An isoleucine near the start of a helix, just after two consecutive aspartates, marks this site on an anti-sigma-factor antagonist from Bacillaceae, joining a charged loop to a largely hydrophobic surface. The binder is a nanobody, numbered sequentially rather than by an antibody scheme. All structures and outcomes here come from prediction, not measurement.

Target: MNGTIKPLNRGAAIRFPVKDDIRDIVDFRSAMLDRIEKGETYLTVDMSDTLVVDSAGLGILVTGYKRLQEKGGHLIIRGVRNSVKETFVQARLSDIFTFQ

Starting nanobody: QVQLVESGGGLVQAGDSLRLSCAASGLTVSSHPMGWFRQAPGREREFVASIRRNGRTTYGTDSVKGRFAISRDNAKNTMYLQMNSLKPEDTAVYYCAAAAVRGGLIAEIYWGQGTQVTVSS

Folding the sequences together gives this model.
């Protein structure tokens, strides 16, 4: 085992916005980017309450993925319903995220 | 180019009303989630009100509910914030914001430059 590998810095999951509401979008984007700036390399997004995701929601997730990729990190999507996961497949995004 | 320009701020007395305007270009106000935020000196920016693409609205605190009303005029491509019964604690720079998706998958938040509202007692 390589004892020089730093522990993954992982916080609590951030809830994905359920409504198409600028307040929730701003809060989510800020929380995500702030955690990445503070050094988190594994970021978990909780989509358990998400019934539908549109292109704006996918775009925010891609932004987080790109920022984490720069640090060798991953975006983890937790609690996604199968119907919502199909949206990721149709958008050709299923390979860049880790689903739990 | 997306641009949001606020106007309608000023110095007023407690109890007065003001209407703020957010004129948009480069996006259609009815097609994007939009809202108002404010920042008082030494404080973090706080949410005031939002209007979703479907027209439904949300307000930040109980003190804002019932005094403020967010709306839009699609023909003028403008969002509004009607502020009634103003209080000194409403003193802040008010910003409008819109969330837009460009080039498919990248979401952006566009902010105006802000308009100052000052409420004297």
């Amino acid at each position: 085992m390589n004892g020089t590998i730093k522990p993954l810095n992982r916080g609590a999951a951030i809830r994905f916005p359920v409504k198409d509401d600028i307040r929730d979008i701003v809060d989510f984007r800020s929380a995500m980017l702030d955690r990445i700036e503070k050094g988190e390399t594994y970021l978990t997004v909780d989509m358990s309450d998400t019934l539908v995701v549109d292109s704006a929601g996918l775009g925010i997730l891609v932004t987080g993925y790109k920022r984490l990729q720069e640090k060798g990190g991953h975006l983890i999507i937790r609690g996604v319903r199968n119907s919502v996961k199909e949206t990721f497949v149709q958008a050709r995004l299923s390979d860049i995220f880790t689903f739990q | 180019q997306v641009q949001l320009v606020e106007s309608g701020g000023g110095l007023v007395q407690a109890g007065d009303s003001l209407r703020l305007s957010c004129a948009a270009s480069g996006l259609t106000v009815s097609s994007h989630p939009m809202g108002w935020f404010r920042q008082a000196p030494g404080r973090e920016r706080e949410f005031v009100a939002s209007i979703r693409r479907n027209g439904r609205t949300t307000y930040g605190t109980d003190s804002v509910k019932g005094r403020f009303a967010i709306s839009r005029d699609n023909a003028k491509n403008t969002m509004y914030l009607q502020m009634n019964s103003l209080k000194p604690e409403d003193t802040a720079v008010y910003y409008c914001a819109a969330a837009a998706v460009r080039g498919g998958l990248i979401a952006e938040i566009y902010w105006g430059q802000g308009t100052q509202v000052t409420v004297s007692s």

That isoleucine, target I22, initially lies against binder P33 and F37. CDR2 faces the target's D20 and D21, while CDR3 reaches across the helices carrying target V26 and G59.

## Trial 1: Positions 105 and 108

L105->V + E108->D shortens two CDR3 side chains. The leucine touches target L93 and hydrogen-bonds to target G59, backbone to backbone; the glutamate has no stable partner. Predicted affinity increases, making this the current lead. D108 forms a salt bridge with target R29 and a hydrogen bond with T63, while the backbones of binder V105 and A100 bond to target S55 and A56. The charge pairing plausibly contributes, though neither substitution is tested alone.

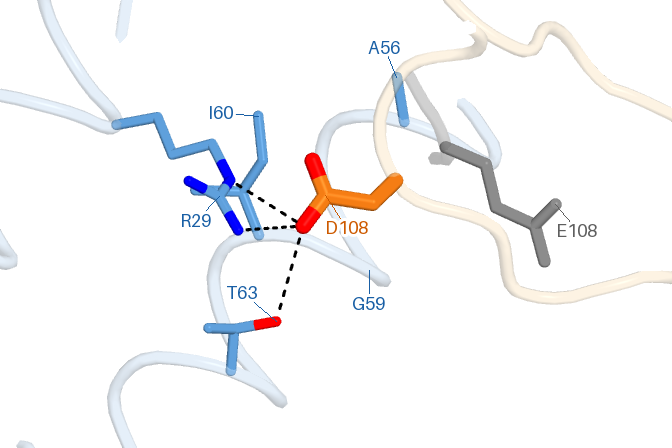
E108->D near target R29 and T63, with the old binder overlaid on the new pose (old side chain gray, new orange, target residues blue). Dashes in these pictures mark polar contacts in a single prediction; the text follows the consensus of the predictions, so the two can differ.

## Trial 2: Positions 53 and 106

R53->Q + I106->A replaces an arginine salt-bridged to target D20 and an isoleucine resting on target V62 and L93. Predicted affinity is essentially unchanged, and the current lead stays. Q53 only grazes target D20, and A106 meets target L58. A new backbone hydrogen bond from binder G103 to target S55 may offset the losses.

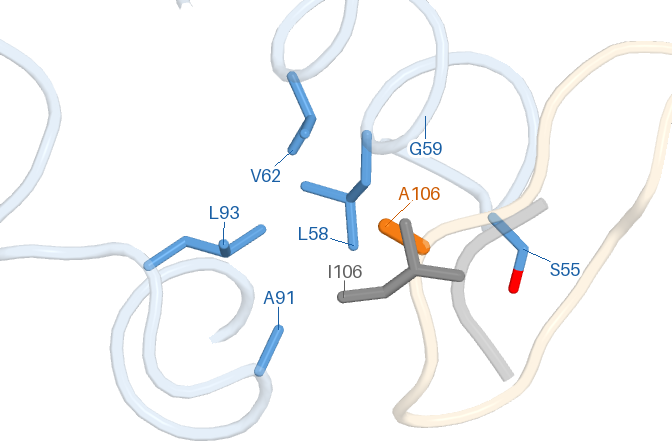
I106->A beside target L58, V62 and L93.

## Trial 3: Positions 99, 107 and 108

A99->I + A107->Q + D108->Y enlarges three CDR3 residues. Beforehand, A99 brushes target I22, I25 and A56, A107 bonds to the backbone of target S55, and D108 engages target R29 and T63. The combination is expected to hurt greatly. I99 and Q107 gain nonpolar contacts, but Y108 finds no lasting partner, suggesting that added bulk cannot replace the salt bridge.

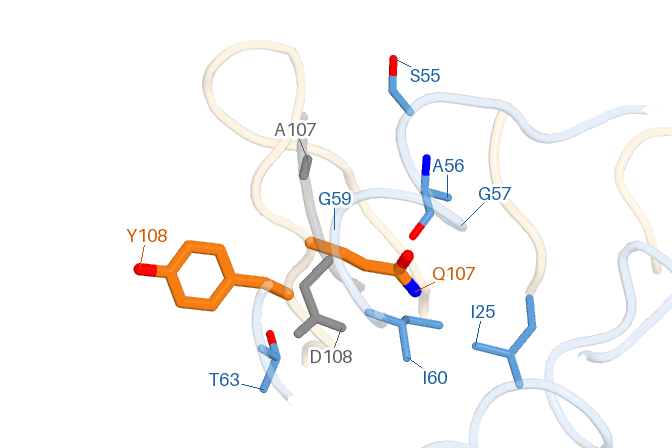
A107->Q + D108->Y near target A56, G59, I60 and T63.

## Trial 4: Positions 52 and 99

R52->H + A99->V changes a CDR2 arginine paired with target D21, along with the same loosely fitting alanine. Predicted affinity decreases. H52 hydrogen-bonds to the backbone of target D20, and V99 meets target I22 and I25. Losing the arginine's salt bridge, along with CDR3 hydrogen bonds to target A56 and T63, may outweigh these gains.

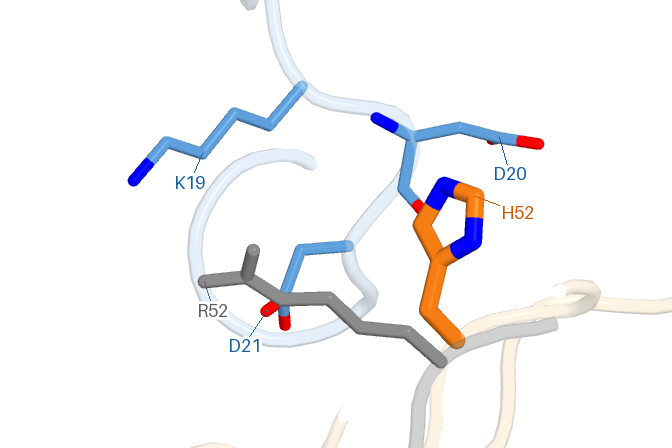
R52->H beside target K19, D20 and D21.

## Trial 5: Positions 53, 105 and 106

In R53->Q + V105->L + I106->A, the outgoing arginine pairs with target D20, the valine's backbone bonds to target S55, and the isoleucine covers target V62 and L93. Together they are expected to help, and the variant becomes the current lead. Q53 hydrogen-bonds to target D20 and D54, L105 takes over the hydrophobic patch, and binder A107 settles against target G59 and I60. Only L105 distinguishes this design from trial 2, so leucine is favored in this setting, probably because it reaches the surface that A106 vacates.

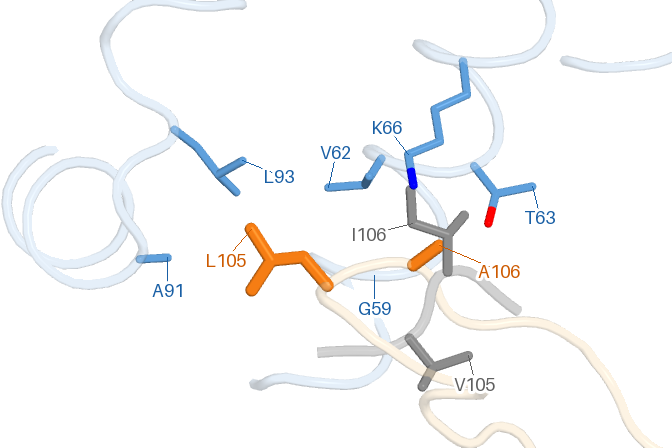
V105->L + I106->A near target V62, K66 and L93, with the old binder overlaid on the new pose.

## Trial 6: Positions 33 and 50

P33->A + S50->K alters a CDR1 proline nestled among target D20, I22, I25 and A56, and a CDR2 serine hydrogen-bonded to target D21. Predicted affinity decreases sharply. The complex cannot be modelled reliably, so contacts offer no explanation; lysine may be too long here, despite its complementary charge.

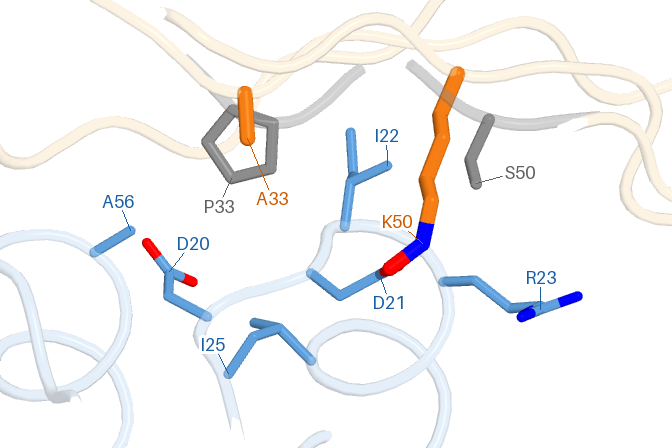
P33->A + S50->K with target D20, D21, I22 and I25.

## Trial 7: Positions 53, 58 and 108

Q53->R + T58->S + D108->F replaces the respective partners of target D20 and D54, of target D21, and of target R29. This set is expected to hurt severely. No trustworthy binding arrangement emerges. Removing the acid opposite target R29 is a plausible cause, as in trial 3.

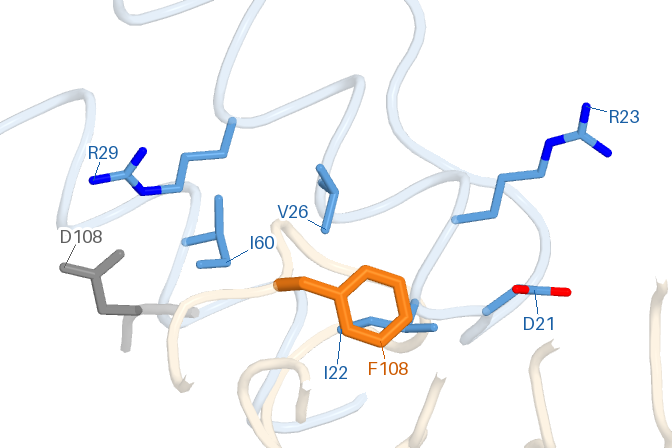
D108->F near target V26, R29 and I60, with the variant overlaid on the earlier design's pose.

## Trial 8: Positions 53, 58 and 108 again

Q53->R + T58->S + D108->E changes the same partners of the target's aspartates and R29, this time retaining an acid at 108. Predicted affinity decreases, though less steeply. E108 keeps the salt bridge, S58 keeps the hydrogen bond, and R53 pairs with target D20 and D54, but binder L105 leaves target V62. Comparison with trial 7 favors glutamate over phenylalanine, presumably for its charge.

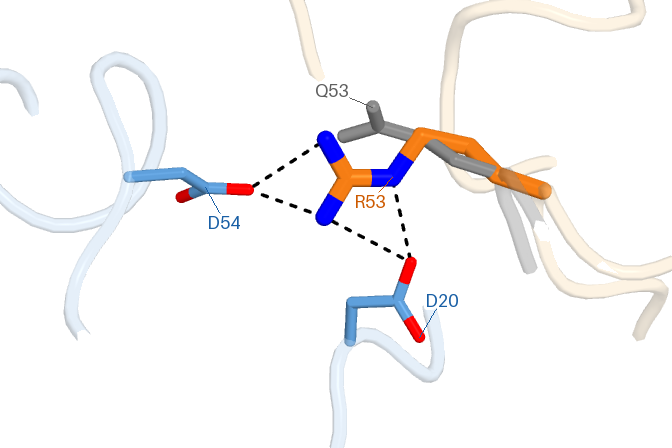
Q53->R beside target D20 and D54.

## Trial 9: Positions 33 and 109

P33->A + I109->V trims the proline among target D20, I22, I25 and A56, and a CDR3 isoleucine lying against target V26 and R29. The pair is expected to hurt. A33 retains only target I22, and V109 only target V26. Binder A107 also loses its backbone bond to target G59, suggesting a looser CDR3.

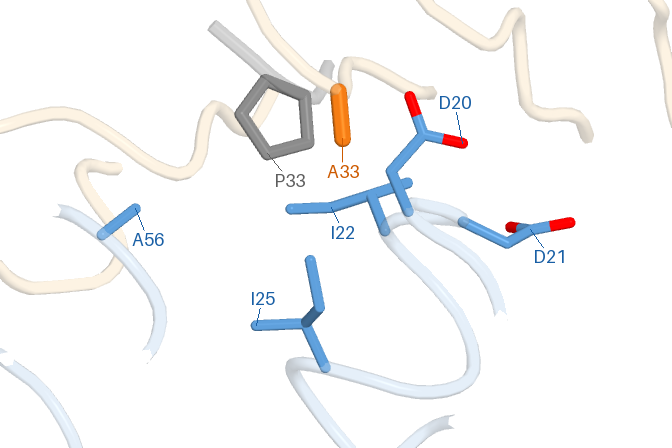
P33->A among target D20, I22, I25 and A56.

## Trial 10: Position 109

I109->M puts a flexible, unbranched chain in place of the isoleucine touching target V26 and R29. A large decrease in predicted affinity follows. Methionine contacts target I22 instead of V26, and binder A107 loses its hold on target G59 and I60. Isoleucine's shape may help seat the neighboring backbone.

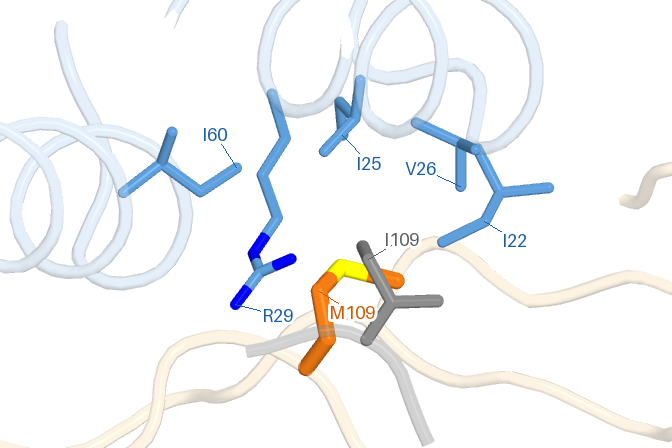
I109->M near target I22, V26, R29 and I60.

## Trial 11: Positions 33 and 50 again

P33->V + S50->M replaces the proline beside target I22 and the serine bonded to target D21. Predicted affinity decreases greatly, and the binder cannot be placed with confidence. Methionine adds bulk and removes a hydroxyl beside an aspartate, a likely mismatch, although the valine may contribute too.

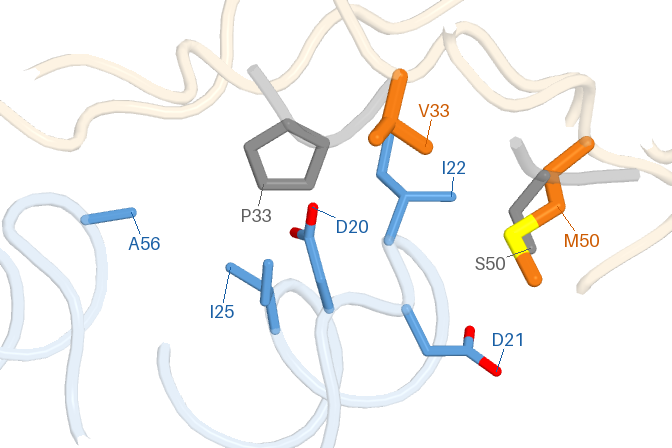
P33->V + S50->M with target D20, D21, I22 and A56.

## Trial 12: Positions 34, 53 and 99

Before M34->I + Q53->R + A99->S, the methionine skims target I22, the glutamine bonds to target D20 and D54, and the alanine touches target I25. These substitutions are expected to hurt. I34 and S99 preserve their contacts and R53 gains salt bridges, but CDR3 loses contact with target I60 and V62 and its backbone bond to G59. The added charge pairs apparently fail to compensate.

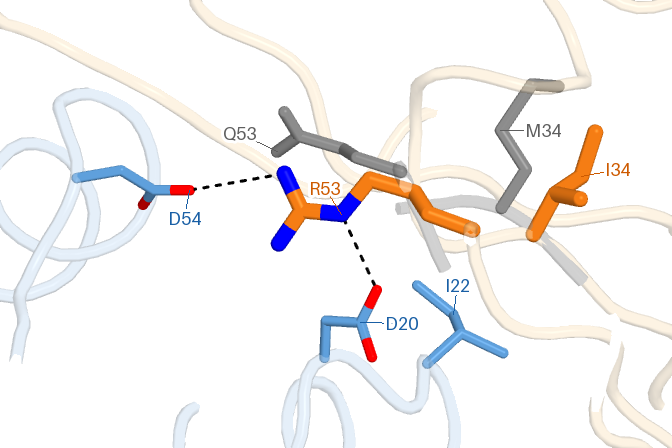
Q53->R + M34->I near target D20, I22 and D54.

## Trial 13: Position 109 again

I109->V alone removes one carbon from the side chain against target V26 and R29. It is expected to hurt greatly. Valine keeps both contacts, yet binder A107 loses target I60 and its backbone bond to G59, again suggesting an indirect effect. Trial 9 includes this substitution and suffers less, which the contacts do not explain; P33->A therefore cannot be assumed harmful.

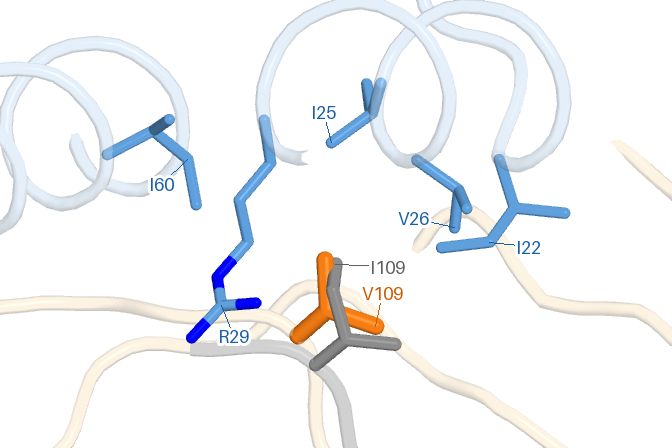
I109->V near target V26, R29 and I60.

## Trial 14: Positions 52, 105 and 107

R52->I + L105->I + A107->P changes the arginine along target K19 to D21, the leucine on target V62 and L93, and the alanine whose backbone bonds to target G59 and T63. Predicted affinity decreases steeply. I52 touches only target D21, and neither I105 nor P107 maintains contact. Proline lacks an amide hydrogen and may disrupt the backbone pairing, though its effect is not isolated.

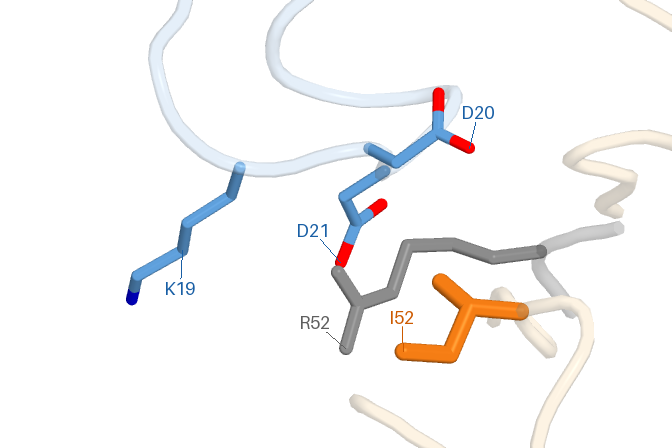
R52->I beside target K19, D20 and D21.

## Trial 15: Position 32

H32->N replaces a CDR1 histidine with no persistent target contact. Predicted affinity increases, and the substitution joins the current lead. Asparagine makes no lasting contact either, but binder R52 gains a salt bridge with target D20. A subtle shift of the loops could be responsible.

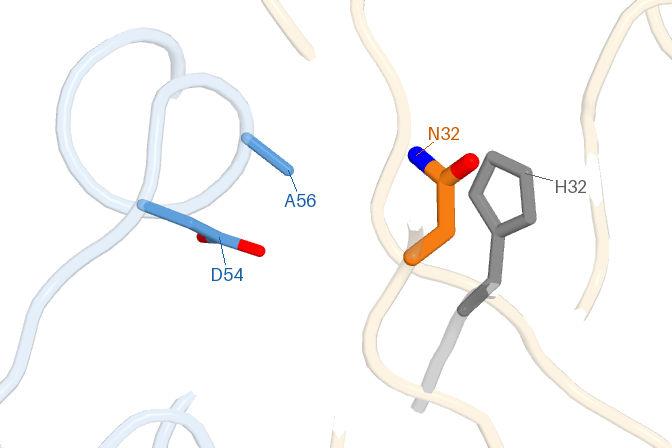
H32->N with target D54 and A56.

## Trial 16: Positions 53 and 58

Q53->R + T58->S exchanges a glutamine whose backbone bonds to target D20 and a threonine bonded to target D21. The change is expected to hurt. Both hydrogen bonds survive, and R53 adds salt bridges to target D20 and D54, so the contacts leave this result unexplained.

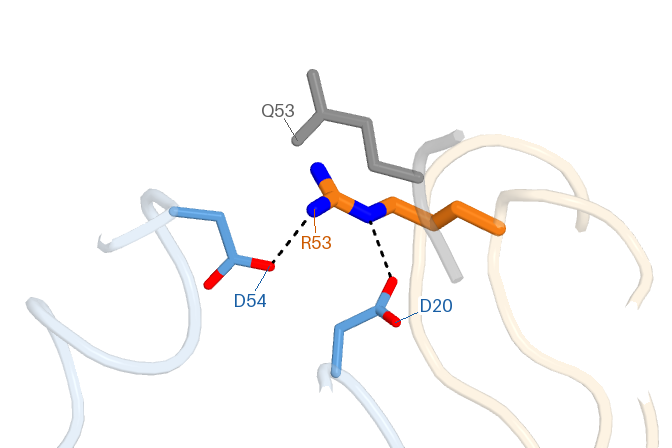
Q53->R near target D20 and D54.

## What the predictions favor

The best design comes from trial 15. It differs from the start by H32->N + R53->Q + I106->A + E108->D, and its predicted affinity is far higher, with a confidently modelled interface.

Final nanobody: QVQLVESGGGLVQAGDSLRLSCAASGLTVSSNPMGWFRQAPGREREFVASIRQNGRTTYGTDSVKGRFAISRDNAKNTMYLQMNSLKPEDTAVYYCAAAAVRGGLAADIYWGQGTQVTVSS

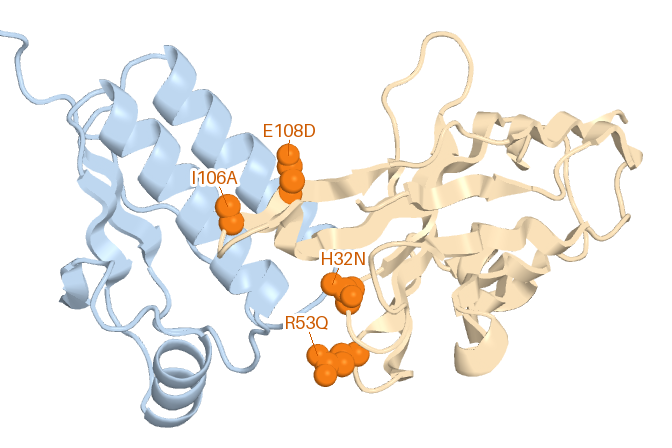
The final complex, with the target pale blue, the binder pale orange and side chains that differ from the start as orange spheres.

Against the target's helices, the predictions favor closely fitted CDR3 residues: isoleucine at 109 on target V26, leucine at 105 on target V62 and L93 when 106 is alanine, and an acid at 108 opposite target R29. Alanine at 107 lies close enough for backbone bonding to target G59. Binder P33 and the unvaried framework residues F37, F47 and W111 cover the surface around target I22, R23 and V26.

Against the acidic loop, they favor small hydroxyl side chains at binder 50 and 58, arginine at 52 and glutamine at 53, with asparagine nearby at 32. The clearest substitutions to avoid are valine and methionine at 109. Aromatics at 108, long side chains at 50, and replacements for A99 or A107 also fare poorly, though only tested in combinations. So does every variant restoring R53, a reminder that extra salt bridges need not raise predicted affinity.